# Editing an antibody Fv against a peptidase A1 domain

Our target is a peptidase A1 domain-containing protein from Opisthorchiidae.

Target sequence: MHSQGLITRRVFSFVFKRGGVDGTVIFGEFSKDQIRGRVHYVPLVHSSPTVTSWIVQVESITCEDGTSLVDNFSALLDTGSSRSYLPRILVDRLFSGVWAITSANGDIPCSAREEMPKLIVNLHRFHLSWLPKQYIVQLDTGLCQPGIQAIDPSVPVEAVLGLSFLRHSITVFDADSLRVGFAGIV

Starting design: VH: QVQLLQGGAGLLKPSETLSLTCAVYGGLFKKLKLSWIRQPPGKGLEWIGEINAQGLTAYNPSLESRISISVDTSKNQVFLRVRFVTAADTAVYFCSGSYWDQETGSLVQIWGQGTMVTVSS VL: DIVMTQSPLSLPVTPGEPASISCRSSQSLEDFQGNTSFVWYLQKPGQAPHLLIYLVSKRASGVPGRFSGSGSGTDFTLKISRVEVEDVGVYYCMQYTPESDTFGQGTKLEIK

A model of the two together, with the target as the first chain:
Amino acid sequence: MHSQGLITRRVFSFVFKRGGVDGTVIFGEFSKDQIRGRVHYVPLVHSSPTVTSWIVQVESITCEDGTSLVDNFSALLDTGSSRSYLPRILVDRLFSGVWAITSANGDIPCSAREEMPKLIVNLHRFHLSWLPKQYIVQLDTGLCQPGIQAIDPSVPVEAVLGLSFLRHSITVFDADSLRVGFAGIV
Amino acid sequence: QVQLLQGGAGLLKPSETLSLTCAVYGGLFKKLKLSWIRQPPGKGLEWIGEINAQGLTAYNPSLESRISISVDTSKNQVFLRVRFVTAADTAVYFCSGSYWDQETGSLVQIWGQGTMVTVSS
Amino acid sequence: DIVMTQSPLSLPVTPGEPASISCRSSQSLEDFQGNTSFVWYLQKPGQAPHLLIYLVSKRASGVPGRFSGSGSGTDFTLKISRVEVEDVGVYYCMQYTPESDTFGQGTKLEIK
């Protein structure tokens, strides 16, 4: 979505309105008037000046009490994925016991949206909260399913952070500085 | 039990390059975030910078032009270089590692023993 | 950069009495999600520092229950409900927002 004469910087942002279902792409420098607070940047990994991969290091995903569910993996940020695909160890730890996924359709009790733990996604020098109401989706049918699945081992990335993660903040994709920014939704 | 052992020369002349090492023993290197902190004699702590096992760094902006932190994952070692030292760089230099302990649900920090570095005037 | 200002800088206490140390940041340490990256360290005489409190109020492993942390925004407090002789040393607050880590100047807690 980069054309000459329309963008002087190789920066774009993926923006949701609070409570909205549709994302909006904004090209060029991100205005501070469009965010709540400041933008927190993390560096890309596995990128070069000629090949940009929107992959960031995830230092850990922890519960609110500090308990670590998974440590140290890289994740592709993918606005084209409705779900997130994470290391199996996290999925097994998170979706176990009464929250085990036993349905062929991937259904879980909707009470999970009230009772499961708040997750902390720890990035380079920054962390993002990921609430149960954000990572467990209630379908139009009224049934609930996880917005998190285990990554297929054949996929050439360690993880994918899709819309179940990305739609809850503003994400700034900065190809010039090879970094990703996160900001609050106004 | 994870331990951090520091090495490197402690006596320098002005304009030389300070080189220090921090070796990690007892496992957990890949999940540690390692920091360098210094303390001039009789004074408080100053953060120099940090690095993780993947080589991602962050530096104190006031020192950034003169410092580099690097990692050798094959040896489980982290290195600090400070170029163009002056008497103001005289301090005890510490390395520190942090990680989340899944058993206790707690943040754990481990500190090296400190290396006294003196820059003669 | 964010400046961390501690008070008092020197804190003589009688064993058994409470103690309180303040730390103020030059700007809010709260991110857009309400998280605050703030820690307390203790450096005992002749030792490297060690972690006391992280995330404002969470005690590190092995830290006695007489230590507690609180605060939000720009104002943070470390409290010791009953000071013991082994609590002597220099207490440092630290913040670690994305730009850099910065320490307070230190508070020397001593018996008397």
């Amino acid at each position: 979505m980069h054309s000459q004469g329309l963008i002087t910087r190789r920066v774009f942002s993926f923006v949701f309105k609070r409570g909205g279902v549709d994302g909006t792409v904004i090209f060029g420098e991100f205005s501070k008037d469009q965010i709540r607070g400041r933008v927190h940047y993390v560096p890309l990994v596995h990128s070069s000046p000629t090949v940009t991969s929107w992959i960031v290091q995830v230092e850990s995903i922890t519960c609110e009490d500090g308990t670590s569910l998974v440590d140290n993996f890289s994740a592709l940020l993918d606005t084209g994925s409705s779900r997130s695909y994470l290391p199996r160890i996290l999925v097994d730890r998170l979706f176990s016991g009464v929250w085990a996924i036993t349905s062929a359709n991937g259904d879980i009790p909707c009470s999970a949206r009230e009772e499961m733990p708040k997750l902390i996604v720890n990035l380079h020098r920054f962390h993002l909260s990921w609430l149960p109401k954000q990572y467990i989706v209630q379908l139009d049918t009224g049934l609930c399913q996880p917005g998190i699945q285990a990554i297929d081992p054949s996929v050439p990335v360690e993880a994918v952070l899709g819309l179940s993660f990305l739609r809850h903040s503003i994400t700034v994709f900065d190809a010039d500085s090879l970094r990703v920014g996160f900001a609050g939704i106004v | 039990q994870v331990q951090l052992l520091q090495g490197g020369a402690g006596l320098l002349k002005p304009s030389e390059t300070l080189s220090l090492t921090c070796a990690v023993y007892g496992g957990l290197f890949k999940k540690l975030k390692l920091s360098w902190i210094r303390q001039p004699p009789g004074k408080g702590l100053e953060w120099i910078g940090e690095i993780n096992a993947q080589g991602l760094t962050a530096y104190n902006p006031s020192l950034e032009s003169r410092i580099s932190i690097s990692v050798d994952t094959s040896k489980n070692q982290v290195f600090l270089r400070v170029r163009f030292v002056t008497a103001a760089d005289t301090a005890v230099y510490f390395c520190s590692g942090s990680y989340w302990d899944q058993e206790t649900g707690s943040l754990v920090q481990i500190w090296g023993q400190g290396t006294m570095v003196t820059v003669s005037s | 950069d964010i400046v961390m200002t501690q008070s008092p800088l020197s804190l003589p206490v009688t064993p058994g009495e409470p103690a309180s140390i303040s730390c103020r940041s030059s700007q809010s340490l709260e991110d857009f999600q309400g998280n605050t990256s703030f820690v307390w360290y203790l450096q005992k005489p002749g030792q490297a520092p060690h972690l006391l409190i992280y995330l404002v109020s969470k005690r590190a492993s092995g830290v006695p229950g007489r230590f507690s942390g609180s605060g939000s925004g720009t104002d943070f407090t470390l409290k010791i409900s009953r000071v013991e002789v082994e609590d002597v040393g220099v207490y440092y607050c630290m913040q670690y927002t994305p730009e850099s880590d910065t320490f307070g100047q230190g508070t020397k807690l001593e018996i008397k």

Every structure and binding outcome here comes from computation, not from measurement.

## 1. VH A58P

Let's begin in CDR-H2, numbering each chain sequentially and marking binder residues VH or VL. The edit puts proline in place of VH A58, which rests against target R125.

VH A58P on the target: probable impairment, and a large one. The mutant has no reliable pose, so we can't read its contacts. Perhaps this spot needs a small residue that leaves the backbone undistorted. The starting design remains the running best.

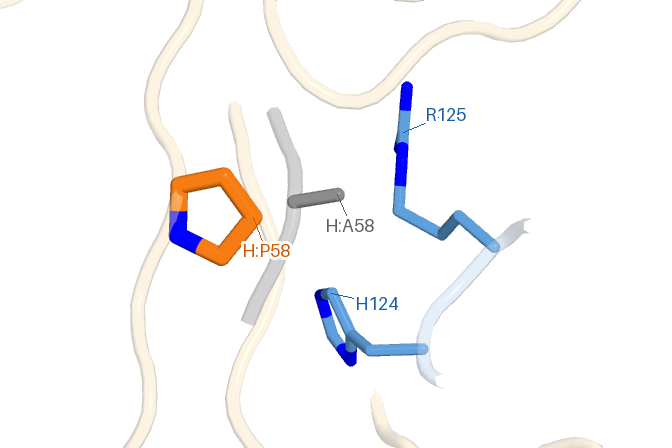
VH A58P, with the old side chain in gray, the new one in orange, and target H124 and R125 in blue. Each close-up shows one of several predicted models, with close polar atoms joined by dashes; only those that persist from model to model count as bonds in the text.

## 2. VH L56Y

In the same loop, VH L56 nestles against target P43, V45, Q57 and H124. Suppose we make it tyrosine.

Relative to the running best, VH L56Y is predicted to make the Fv a poorer binder. No dependable placement emerges, so we can only guess that the bigger, hydroxyl-tipped ring fits this patch less well. We keep leucine.

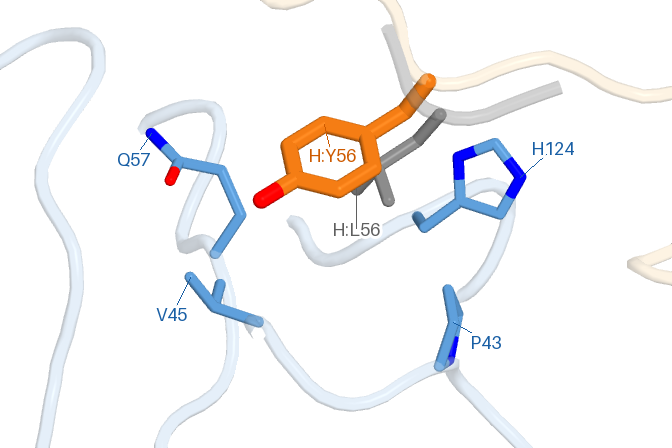
VH L56Y with target P43, V45, Q57 and H124.

## 3. VH A58Y

Now take tyrosine to VH A58, whose methyl side chain sits beside target R125.

When VH A58Y is modeled, the complex is destabilized. Again the pose is too uncertain to interpret. Proline and tyrosine both do worse than alanine, which suggests a close fit with little tolerance for a change of shape. Alanine stays.

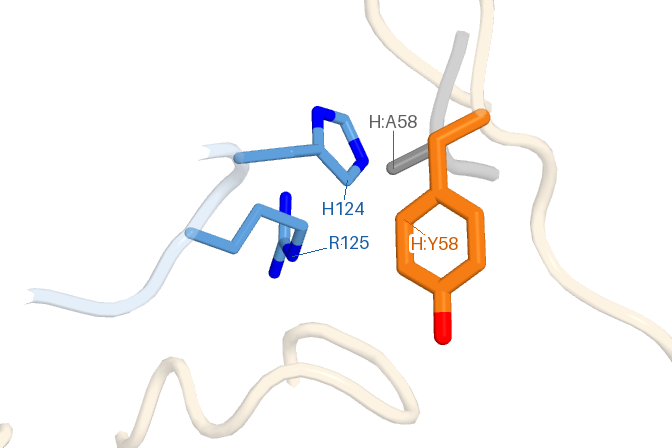
VH A58Y beside target H124 and R125.

## 4. VH Q102E

Over in CDR-H3, VH Q102 touches target S68 and hydrogen-bonds to it. Glutamate has nearly the same shape but carries a negative charge.

Model output for VH Q102E: greatly improved binding to the target. The glutamate hydrogen-bonds to the backbone of target S68 and lies against G66. Meanwhile, VH Q54 settles onto target N72, and VH L56 leaves target P43. A carboxylate is a strong hydrogen-bond acceptor, so it may hold this loop's backbone better than an amide can. This mutant becomes the running best.

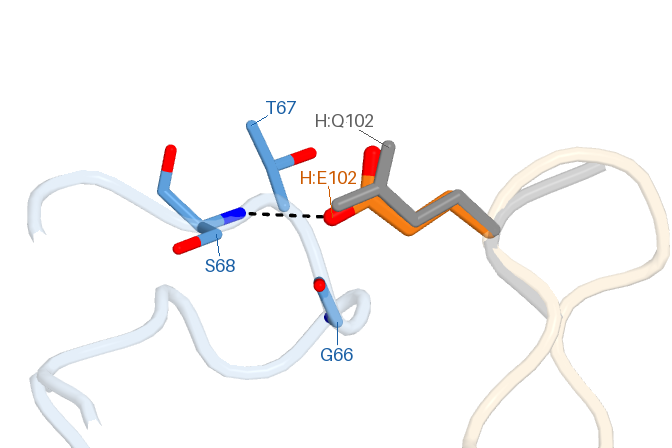
VH Q102E with target G66, T67 and S68, the old binder laid onto the new pose.

## 5. VH G105L

Further along CDR-H3, VH G105 makes no consistent contact with the target. The edit gives it a leucine side chain.

We assess binding for VH G105L, and the mutant is predicted to bind more strongly than the running best. The leucine leans on target D65. In addition, VH W100 gains a hydrogen bond to that residue's backbone, and VH E102 meets target T67. Replacing a flexible glycine plausibly steadies the loop while adding contact surface. We carry this edit forward alongside VH Q102E.

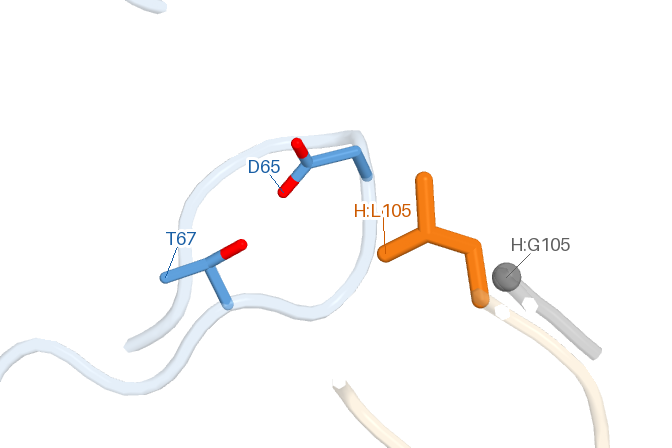
VH G105L with target D65 and T67.

## 6. VH T57A

Back in CDR-H2, VH T57 uses its backbone to hydrogen-bond to target H124. We trim it to alanine.

VH T57A leaves predicted binding essentially unchanged. The alanine only grazes target H124, so neither the threonine side chain nor that bond seems to contribute much. The running best keeps threonine.

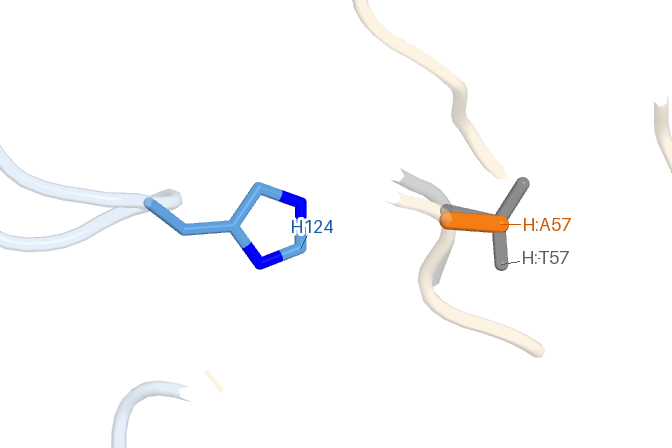
VH T57A next to target H124.

## 7. VH L56G

In the running best, VH L56 of CDR-H2 touches target V45, Q57 and H124. What if we remove its side chain?

VH L56G on the target: probable impairment. Glycine keeps just a trace of contact with target H124, and the salt bridge from VH K33 to target E59 disappears. The leucine probably fills space in a way that also supports neighboring contacts, and we retain it.

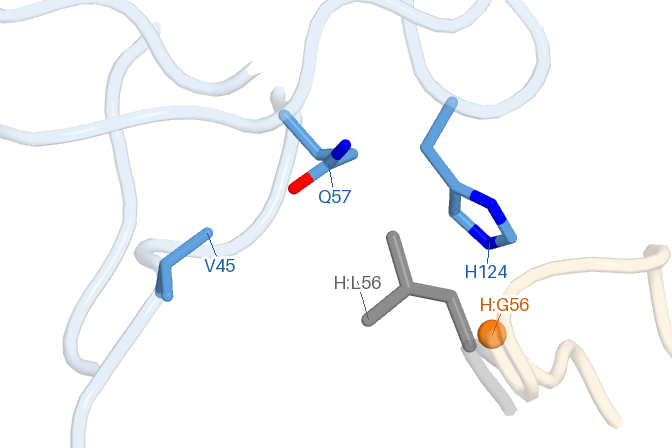
VH L56G with target V45, Q57 and H124.

## 8. VH E102L

VH E102, in CDR-H3, now touches target T67 and hydrogen-bonds to the backbone of S68. This edit exchanges it for leucine.

Relative to the running best, VH E102L makes the Fv a much poorer binder in the prediction. The pose moves. Leucine lies against target S68, V70 and D71, and its backbone bonds to target R93. VH K30 and VH K31 pick up target N72 and D71, respectively.

But the hydrogen bonds from VH N52 to target E59 and from VH W100 to target D65 go, as does the VH L56 contact with target Q57. Apparently the new contacts can't replace an acceptor anchored on the target backbone. Glutamate stays.

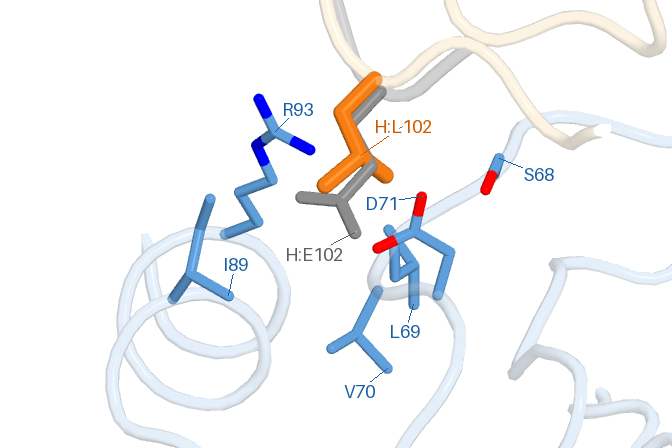
VH E102L with target S68, V70, D71 and R93, the old binder laid onto the new pose.

## 9. VH L56N

Consider asparagine at VH L56. It offers target V45, Q57 and H124 a polar group of roughly leucine's size.

When VH L56N is modeled, the complex is strongly destabilized. Asparagine scarcely reaches target Q57 and H124. Farther away, VH L105 loses target D65 and VL D31 loses target F126. Size alone seems insufficient here, and the patch likely needs a nonpolar surface as well. We set this mutant aside.

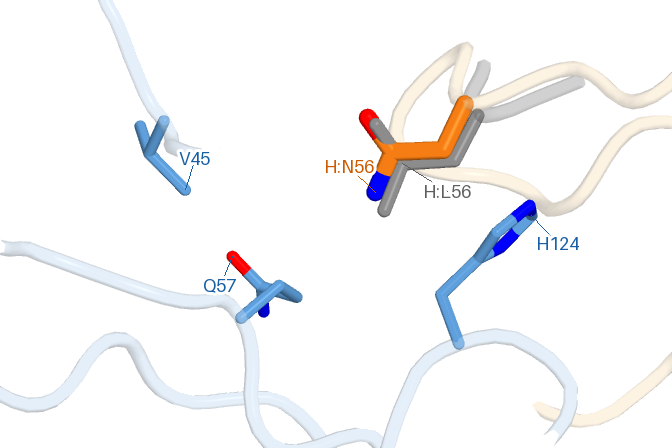
VH L56N with target V45, Q57 and H124.

## 10. VL D101K

Let's cross to CDR-L3, where VL D101 forms a salt bridge with target R125. Lysine reverses its charge.

Model output for VL D101K: severely impaired binding to the target. We get no trustworthy pose, but the chemistry suggests a reason: the arginine loses an acidic partner and would face another positive charge. We keep aspartate.

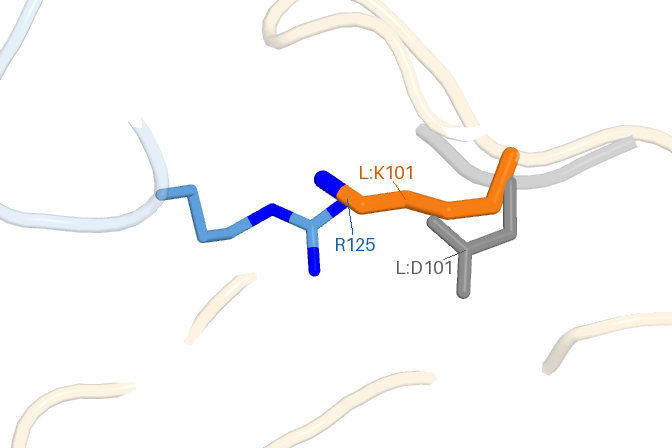
VL D101K with target R125, the mutant laid onto the earlier design's pose.

## 11. VL T97S

In the same loop, the backbone of VL T97 hydrogen-bonds to target R125. Going to serine removes a methyl group.

Assessed for binding, the VL T97S mutant is expected to hold the target about as strongly as the running best. The backbone bond survives, presumably because it doesn't depend on that methyl. The running best stands.

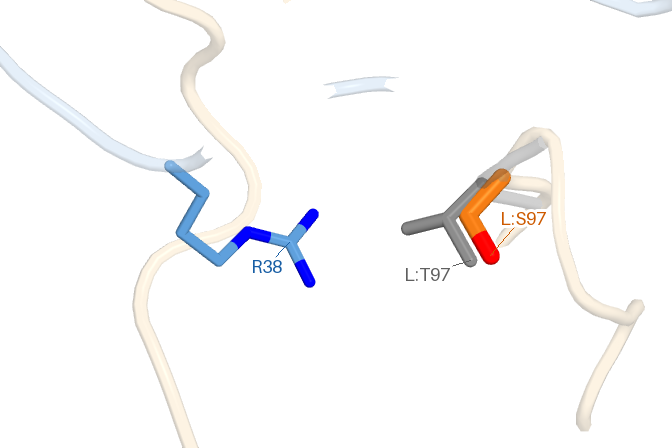
VL T97S shown with target R38.

## 12. VL P98T

Next door, VL P98 sits against target H40, R125 and F126, and its backbone also bonds to that arginine. We substitute threonine.

VL P98T leaves computed binding about where it was. Threonine keeps the backbone bond but rests on target R38 instead, while VL T97 loses its bond to target R125. The gain may offset the losses, though the contacts alone don't explain the tie. We stay with proline.

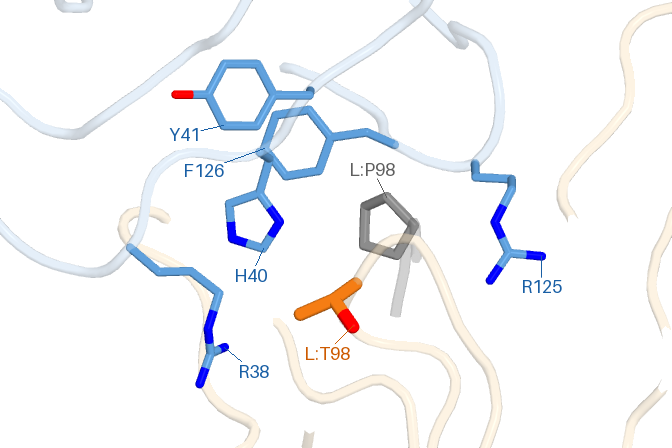
VL P98T among target R38, H40, Y41, R125 and F126.

## 13. VH W100S

In CDR-H3, VH W100 covers target D65 and G66 and hydrogen-bonds to the D65 backbone. The edit shrinks it to serine.

VH W100S on the target: probable impairment. Serine finds a hydrogen bond to target S68, but VH E102 loses its hold on target T67 and S68. Among other rearrangements, VH E50 comes close to the like charge of target E59. The broad ring likely helps seat CDR-H3 on this target loop, and tryptophan stays.

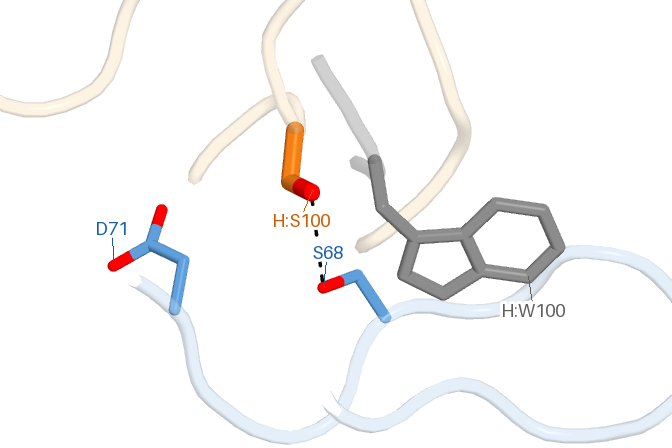
VH W100S with target S68 and D71, the old binder laid onto the new pose.

## 14. VL Q33S

Now look at CDR-L1. VL Q33 lies along a target strand, touching L128 and hydrogen-bonding to the backbone at H127 and S129. We shorten it to serine.

Relative to the running best, VL Q33S yields a poorer predicted binder. Serine touches target L128 and S129 and bonds to S129, but misses H127. Elsewhere contacts come and go, with VH W100 losing its bond to target D65. Glutamine's reach to both backbone sites may be what matters, so we leave it in place.

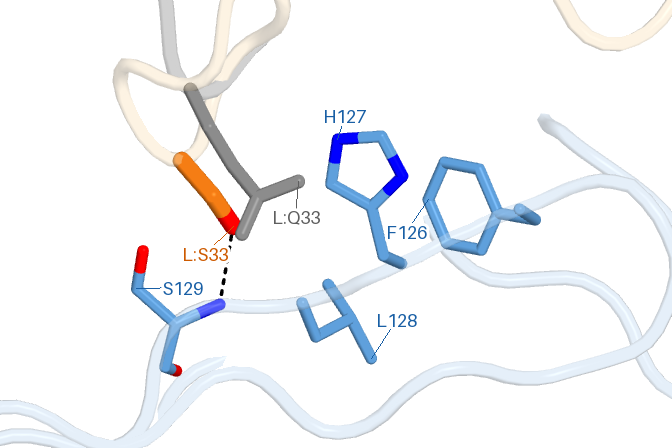
VL Q33S along target F126, H127, L128 and S129.

## 15. VL Q33N

Asparagine at VL Q33 keeps the amide, the group suited to bridging target H127 and S129, on a side chain one carbon shorter.

When VL Q33N is modeled, the complex is less stable. The bond to the target H127 backbone remains, but contact with L128 and S129 goes, and VL F32 comes off target H40. Each shorter residue thus holds only one end of the bridge, which supports the idea that length matters. Glutamine stays.

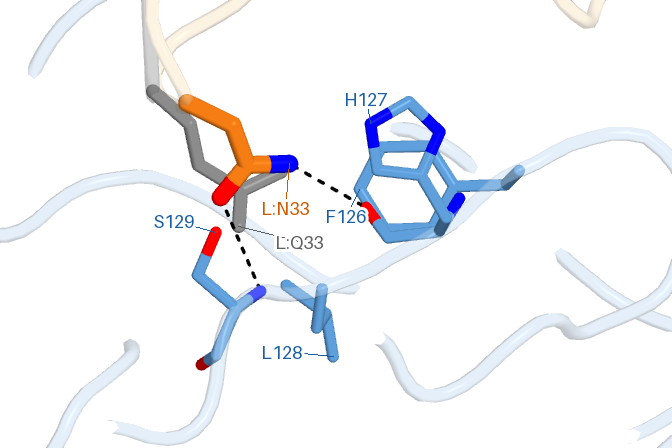
VL Q33N along target F126, H127, L128 and S129.

## 16. VH L56R

We return to VH L56 in CDR-H2, against target V45, Q57 and H124, and put in a long, positively charged arginine.

Model output for VH L56R: greatly impaired binding. Arginine touches only target Q57. VH K33 loses its salt bridge to target E59, and VL D31 loses target F126. As with tyrosine, glycine and asparagine, the likely problem is the loss of a well-fitting aliphatic group. We keep leucine.

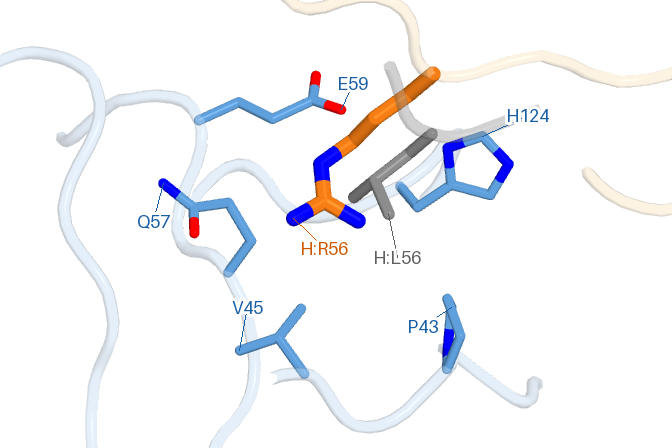
VH L56R with target P43, V45, Q57, E59 and H124.

## What this target wants

The overall best carries VH Q102E and VH G105L. It is predicted to bind far better than the starting design, and its interface is modeled with confidence.

Final design: VH: QVQLLQGGAGLLKPSETLSLTCAVYGGLFKKLKLSWIRQPPGKGLEWIGEINAQGLTAYNPSLESRISISVDTSKNQVFLRVRFVTAADTAVYFCSGSYWDEETLSLVQIWGQGTMVTVSS VL: DIVMTQSPLSLPVTPGEPASISCRSSQSLEDFQGNTSFVWYLQKPGQAPHLLIYLVSKRASGVPGRFSGSGSGTDFTLKISRVEVEDVGVYYCMQYTPESDTFGQGTKLEIK

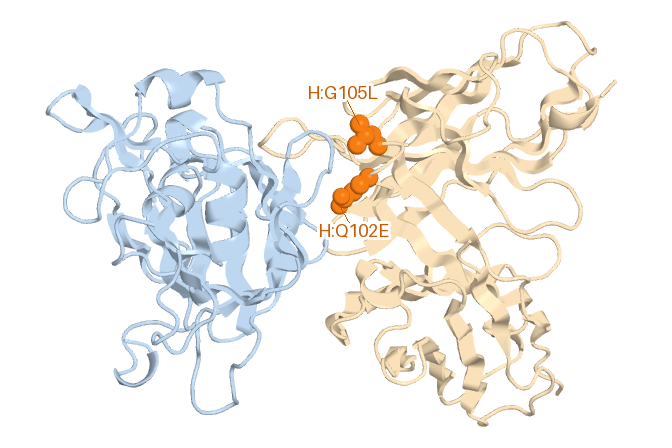
The whole final complex, with the target in pale blue, the binder in pale orange, and the side chains from VH Q102E and VH G105L as orange spheres.

So what do the predictions favor? Along the target loop from D65 to S68, they favor a carboxylate at VH 102 to bond with the backbone, a broad ring at VH 100 and a leucine at VH 105. Against target V45, Q57 and H124, they favor a medium-sized aliphatic residue at VH 56, where leucine beats every replacement tried.

Around target R125, they favor a small alanine at VH 58 and an acid at VL 101. Along the strand from target H127 to S129, they favor glutamine's full reach at VL 33. The modeled interface also has VH W47 and VH E50 on target R125, VH K33 paired with target E59, and VL F32 in a largely hydrophobic patch including target F126, L128 and F182, although no edit tests these positions.

VH 57, VL 97 and VL 98 each tolerate the one substitution tried, without benefit. The predictions argue against a positive charge facing target R125, proline or bulk at VH 58, shorter side chains at VH 100 or VL 33, and trading the VH 102 carboxylate for a hydrophobic group, even when that trade brings new contacts.